The target, a TfoX N-terminal domain-containing protein from Saccharospirillum: MDKINRSRRIHYLLQFIPEDLTPQVGIYFGEHVVRVEGQLCLVVTLDGDVGIRATDPELEAKLLRTCGRRNWVAHGRVYEQWYLLPGDQALGQAPVTDWVRQSAEGSAALARREEARMRS

The starting design, a 70-residue minibinder with three helices: QSPEEVRKRFEEGVQDYREIREEFREYLEKHGGNADPTEVELYRSLIRDYAEDIIDYIKTPDFQEWLKSQ

The predicted pose of the binder on its target:
Amino acid sequence: MDKINRSRRIHYLLQFIPEDLTPQVGIYFGEHVVRVEGQLCLVVTLDGDVGIRATDPELEAKLLRTCGRRNWVAHGRVYEQWYLLPGDQALGQAPVTDWVRQSAEGSAALARREEARMRS
Amino acid sequence: QSPEEVRKRFEEGVQDYREIREEFREYLEKHGGNADPTEVELYRSLIRDYAEDIIDYIKTPDFQEWLKSQ
């Protein structure tokens, strides 16, 4: 999938993340990502696959049931907490919209815990 | 990161930036005055994102240490 179509896809998914989390689209090793408070939560890979970060065990169980052990692999690293959606998975409706939101919220919570730990 | 990994990461970022700029130029050449403003802004945003990726990488300790060793 070309750069522009991957960009369209990540911007489409952005709408399911609460605006008050101030999600930001960017690039990570050539792949399109969303960051929430500096934490990666969403990726569109070079192949156009959608990857979602499992930020808690309940979300991971749901992603594992749908995706299997199909993890995000980039720059020679396996991202074991990240699951790639099936190619035919509908992106604009539940459960994906809920998973995208949950991942963003969980990533924000992780960022806040990290920030609080550094200050203490 | 090894020196080879730093150089490769930087070169890939620059190549991606060059490619998206060329795609935008081709889009504008093809469409001329009929270019869709939404598509134009998407290309501009994307070019900016790839440029920012390079700038952010240049600022990392790994890149700065590599640069000093050259």

The site on the target combines a helix bearing Lys3, Ile4, Ser7, Arg8 and His11 with strand residues Ile27 and His32 and loop residues Phe29, Gly30 and His75. Every structure and binding outcome here is computed rather than measured. Each trial makes one or more swaps in the baseline, the best binder so far.

Would a binder with tyrosine in place of Leu42 outcompete the starting design? No, it is predicted to lose. Leu42, in helix 2, rests against target Ile4, while the larger tyrosine also reaches target Arg8 and His11. The added contacts do not explain the loss.

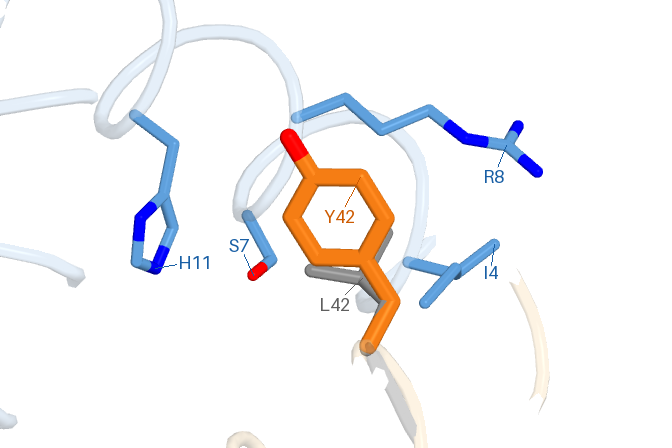
Tyrosine in place of Leu42, with the old side chain gray, the new one orange, and target Ile4, Ser7, Arg8 and His11 blue. The close-ups each come from a single predicted structure, whose polar contacts are dashed; the discussion ignores those that don't recur across predictions.

Would serine in place of Pro3, arginine in place of Gly13, lysine in place of Glu26 and tyrosine in place of Trp66 be worth keeping? Yes, predicted binding improves, and all four enter the baseline. Among them only Arg13, in helix 1, meets the target, grazing its Phe29. Elsewhere, binder Tyr50 gains contact with target His32. Replacing glycine may steady the helix, but no single swap can take the credit.

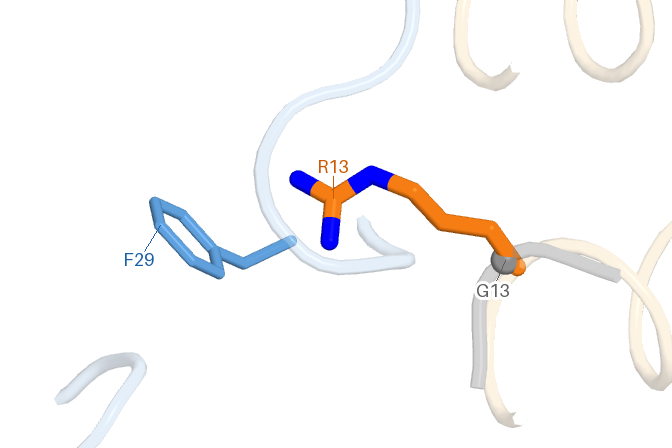
Arginine in place of Gly13, beside target Phe29.

How is binding affected by histidine in place of Arg13, glutamate in place of Asp16, arginine in place of Leu42 and glycine in place of Ser45? Negatively, the prediction says. Glu16 preserves a salt bridge to target Lys3, and His13 leans on target Phe29. However, Arg42 brings a positive charge close to target Arg8, and Gly45 gives up a faint touch on target His11. Repulsion and a more flexible helix 2 may outweigh new hydrogen bonds from binder Asp53 to the target backbone.

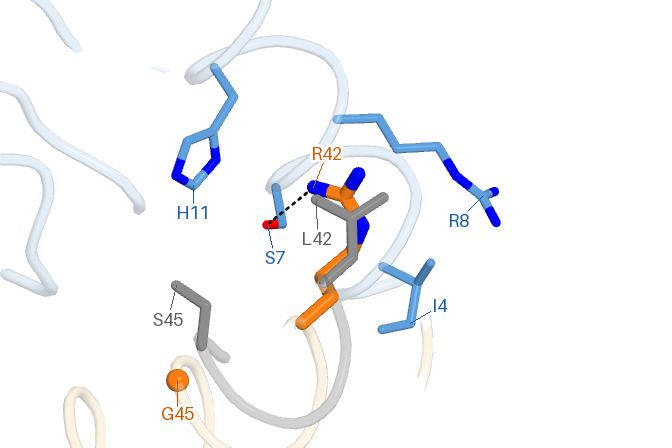
Arginine in place of Leu42 and glycine in place of Ser45, with target Ile4, Ser7, Arg8 and His11.

Would leucine in place of both Phe10 and Ile20, asparagine in place of Asp56 and glutamate in place of Asp62 beat the baseline? No, this variant is expected to lose badly, and it cannot be reliably placed on the target. Of the old residues, only Ile20 in helix 1 has a steady partner, target Lys3. That contact or the binder's own packing may suffer.

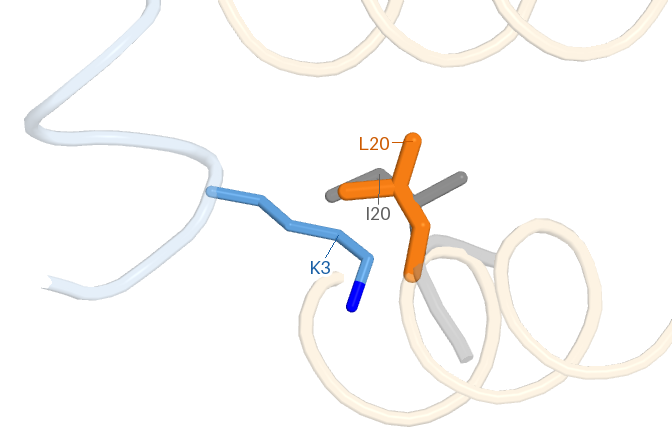
Leucine in place of Ile20, beside target Lys3.

Would tyrosine in place of Leu42 be worth adopting on the present baseline? No, predicted binding declines sharply. Leucine lies against target Ile4 and Arg8, whereas the variant has no dependable bound arrangement from which to read a cause.

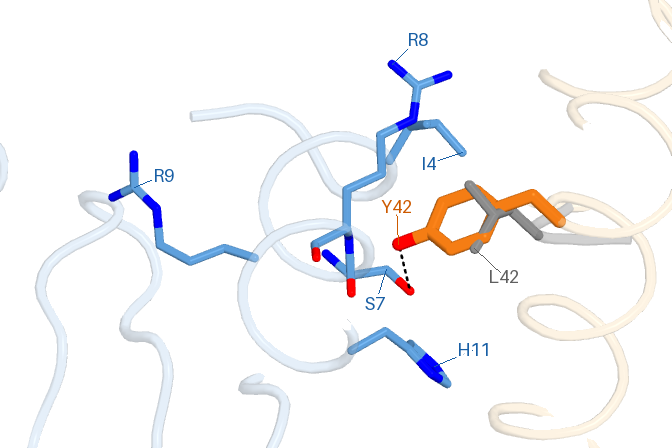
Tyrosine in place of Leu42, with target Ile4, Ser7, Arg8, Arg9 and His11.

What does arginine in place of Tyr50 do to binding? It greatly harms predicted binding and leaves the binder's placement uncertain. From helix 2, Tyr50 touches target Lys3, Ile27 and His32 and hydrogen-bonds to the backbone of target Gly30. A flexible, positive side chain is probably a poor substitute for that ring, especially beside a lysine.

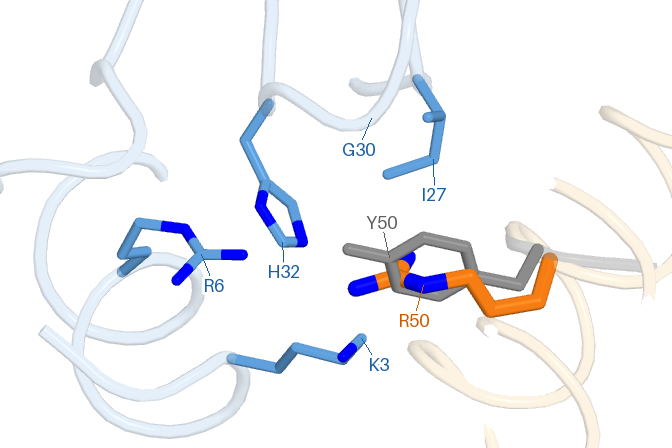
Arginine in place of Tyr50, overlaid on the earlier design's pose, with target Lys3, Arg6, Ile27, Gly30 and His32.

Would alanine in place of both Arg9 and Arg13, with proline in place of Glu39, outcompete the baseline? No, it is predicted to fall far behind, with no convincing complex. Both arginines meet target Phe29, Arg13 only lightly, and Glu39 forms a salt bridge with target Arg8. Alanine offers little reach, while proline removes the charge and may distort helix 2.

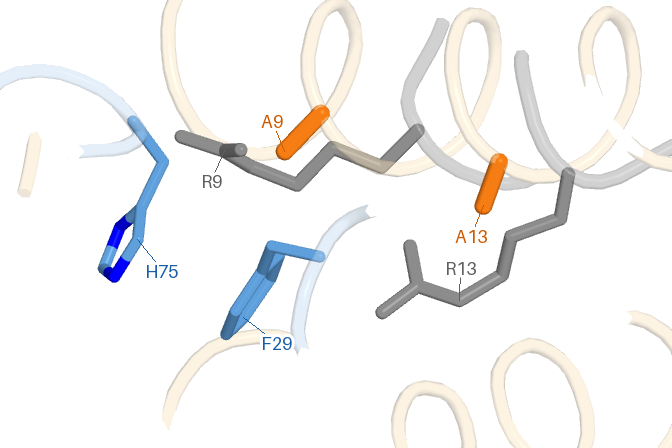
Alanine in place of Arg9 and Arg13, with target Phe29 and His75.

Would valine in place of Ile20 be worth keeping? Yes, modelled binding improves, and Val20 joins the baseline. Both side chains sit against target Lys3, so the contacts do not explain the gain. Valine, one carbon smaller, may simply fit more comfortably.

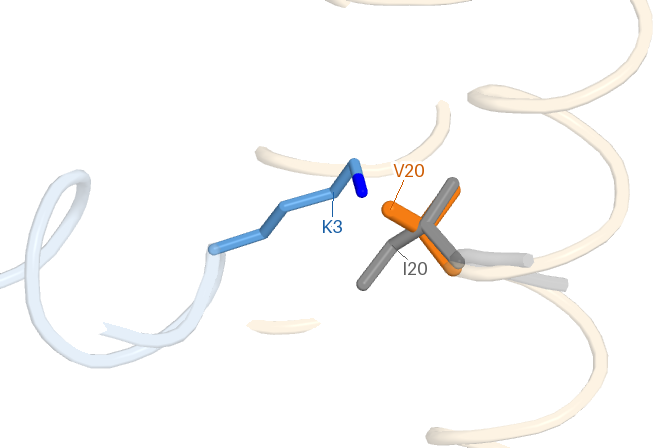
Valine in place of Ile20, beside target Lys3.

How is binding affected by tyrosine in place of Arg13, glutamate in place of Asp16, isoleucine in place of Leu42 and alanine in place of Ser45? Very negatively in the prediction, which yields no trustworthy interface. Asp16 pairs with target Lys3, and Leu42 now meets target Ile4, Arg8 and His11, while the other two residues only brush the target. Even conservative swaps could upset this fit, but their effects cannot be separated.

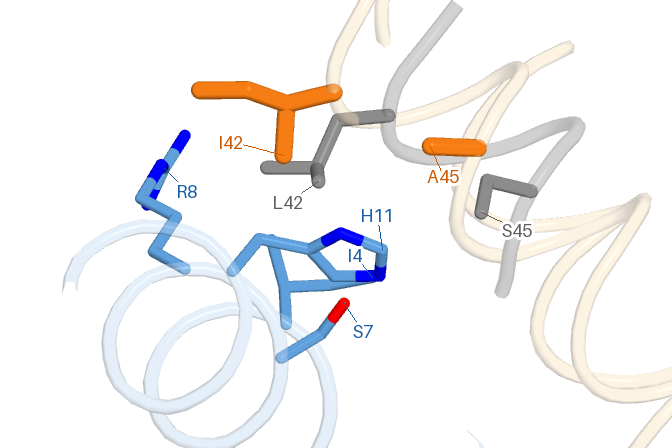
Isoleucine in place of Leu42 and alanine in place of Ser45, with target Ile4, Ser7, Arg8 and His11.

Would tyrosine in place of Leu42 win now that the baseline carries Val20? No, it is expected to lose heavily, again without a settled placement. In this setting, the ring may be too bulky for leucine's spot against target Ile4, Arg8 and His11.

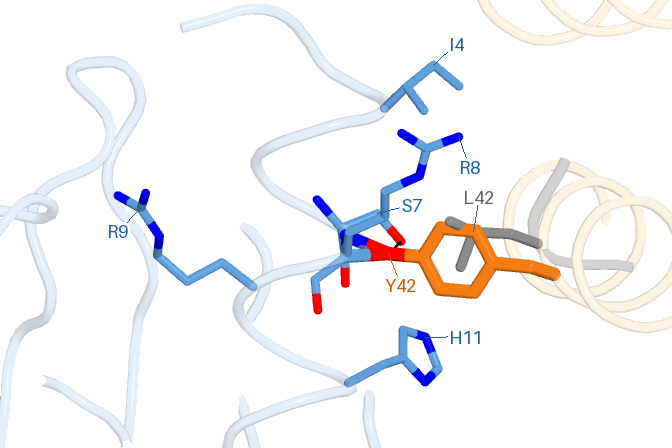
Tyrosine in place of Leu42, shown with target Ile4, Ser7, Arg8, Arg9 and His11.

Would glutamate in place of Asp62 be worth keeping? Not especially; predicted binding barely changes, and the baseline stays. Neither acid makes steady contact with the target from helix 3, which probably explains the tie. Binder Tyr50 gains a hydrogen bond to the backbone of target Gly30, without evident benefit.

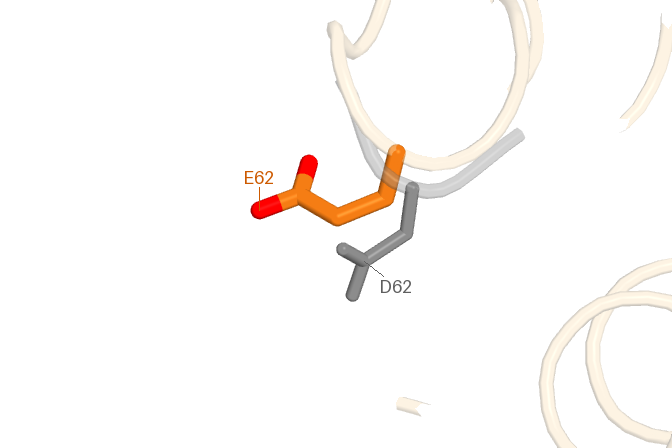
Glutamate in place of Asp62, with no target residue near enough to draw.

How does binding respond to tyrosine in place of both Arg13 and Asp53, tryptophan in place of Leu46 and isoleucine in place of Tyr50? It is predicted to weaken greatly, with no clear bound position. Arg13 only skims target Phe29, but Leu46 covers target Lys3 and Ile4, and Tyr50 and Asp53 share target Ile27. Reshaping so much of helix 2 probably spoils its fit.

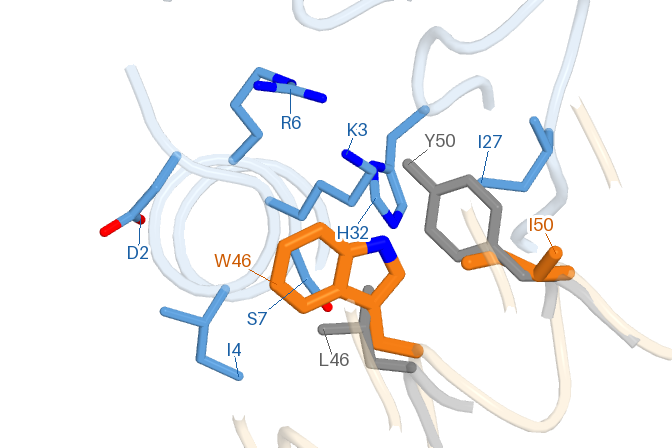
Tryptophan in place of Leu46 and isoleucine in place of Tyr50, overlaid on the earlier design's pose, with target Asp2, Lys3, Ile4, Arg6, Ser7, Ile27 and His32.

Would tryptophan in place of Glu19 outcompete the baseline? No, it is expected to lose by a wide margin, and where it would sit is unclear. Glu19, in helix 1, forms a salt bridge with target Lys3. A bulky, neutral ring cannot do that, so lost charge pairing, crowding or both may be responsible.

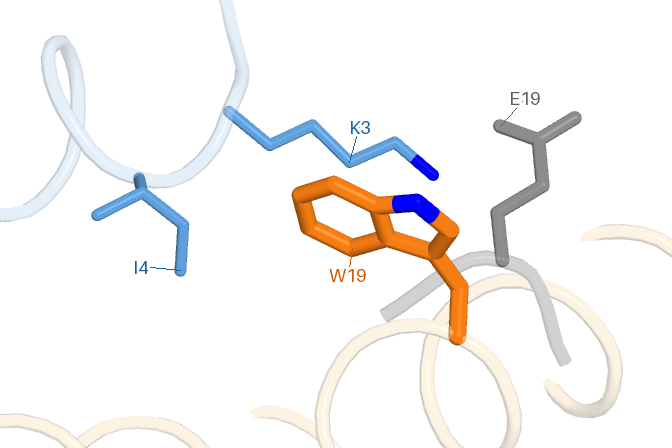
Tryptophan in place of Glu19, with target Lys3 and Ile4.

Would leucine in place of Val20, Glu23 and Tyr43 be worth keeping? No, predicted binding drops steeply, and no reliable complex emerges. Val20 meets target Lys3, Tyr43 meets target Ile4, and Glu23 lightly touches both. The leucines may fit this patch poorly, though none can be blamed individually.

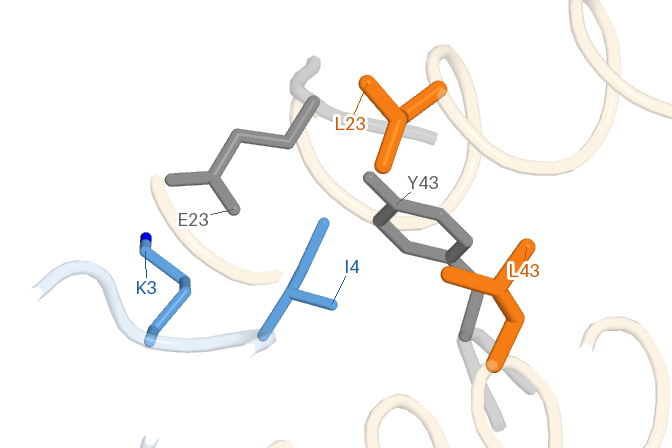
Leucine in place of Tyr43 and Glu23, with target Lys3 and Ile4.

How is binding affected by isoleucine in place of both Val6 and Val20, glutamate in place of Thr38 and asparagine in place of Ser45? Very negatively, by prediction. Binder position 20 still rests on target Lys3, position 45 still grazes target His11, and the other two have no steady partner, so the contacts leave the drop unexplained. Undoing the earlier valine swap may contribute.

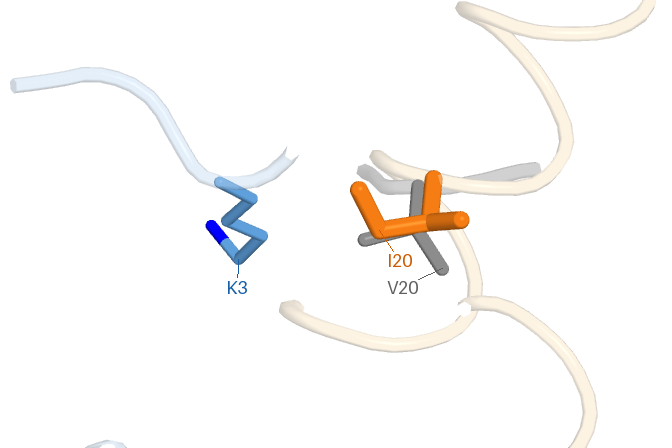
Isoleucine in place of Val20, beside target Lys3.

Would phenylalanine in place of Asp16, methionine in place of Tyr43 and alanine in place of Tyr50 beat the baseline? No, the variant is predicted to trail far behind, its placement in doubt. It gives up an acid paired with target Lys3, one ring against target Ile4, and another against target Lys3, Ile27 and His32. Any of these losses could matter.

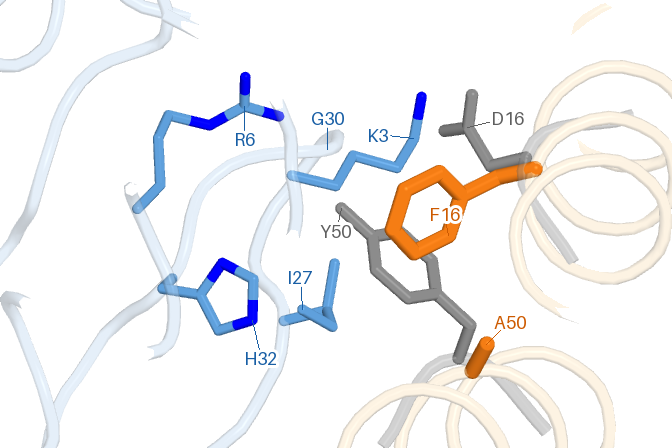
Phenylalanine in place of Asp16 and alanine in place of Tyr50, overlaid on the earlier design's pose, with target Lys3, Arg6, Ile27, Gly30 and His32.

Would phenylalanine in place of Arg9, tyrosine in place of Leu42 and glutamate in place of Asp62 be worth keeping? Yes, predicted binding improves greatly, and all three enter the baseline. Phe9, in helix 1, keeps the contact with target Phe29 and adds target His75, which Glu62 now touches and hydrogen-bonds to. Tyr42 stays against target Arg8 and trades target Ile4 and His11 for a hydrogen bond to target Ser7. Binder Tyr43 and Leu46 also leave target Ile4, while Tyr50 gains a hydrogen bond to target His32. Since Tyr42 alone loses and Glu62 alone ties, the swaps may cooperate to reseat the binder, but Phe9 is never tried by itself.

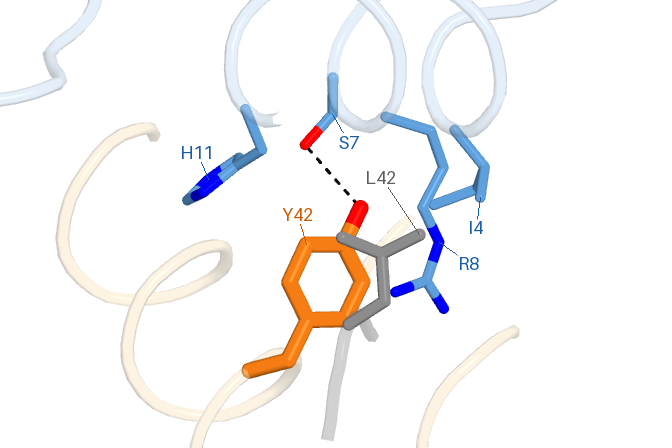
Tyrosine in place of Leu42, with target Ile4, Ser7, Arg8 and His11.

This last baseline is the best design overall, predicted to bind far better than the start through a confidently modelled interface. It carries forward Ser3, Phe9, Arg13, Val20, Lys26, Tyr42, Glu62 and Tyr66.

Its sequence: QSSEEVRKFFEERVQDYREVREEFRKYLEKHGGNADPTEVEYYRSLIRDYAEDIIDYIKTPEFQEYLKSQ

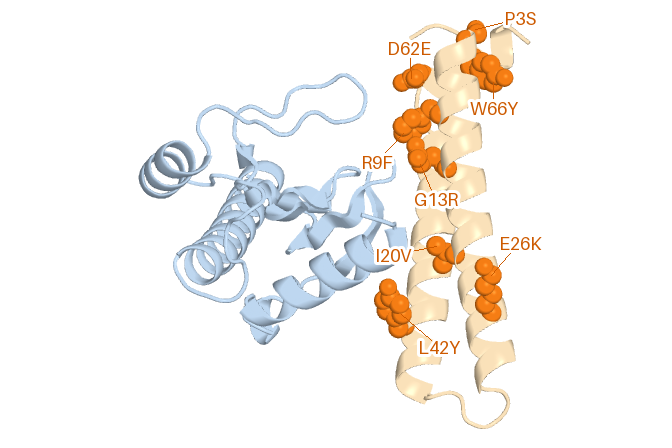
The final complex, with the target pale blue, the binder pale orange, and side chains that differ from the start as orange spheres.

Against this target, the predictions favor acids facing its positive residues: binder Asp16 and Glu19 for target Lys3, and binder Glu39 for target Arg8. They also favor a compact valine at binder position 20 and a tyrosine at 50 spanning target Lys3, Ile27 and His32. In the best model, the rings of binder Phe9 and Tyr57 meet target Phe29 and His75, while binder Asp53 and Glu62 supply hydrogen bonds to those loops. Binder position 42 does best with leucine unless tyrosine comes with Phe9 and Glu62. The predictions argue against arginine at binder position 50 and tryptophan at 19 and, less certainly because the swaps come in groups, against positive charge near target Arg8 or glycine and proline in helix 2.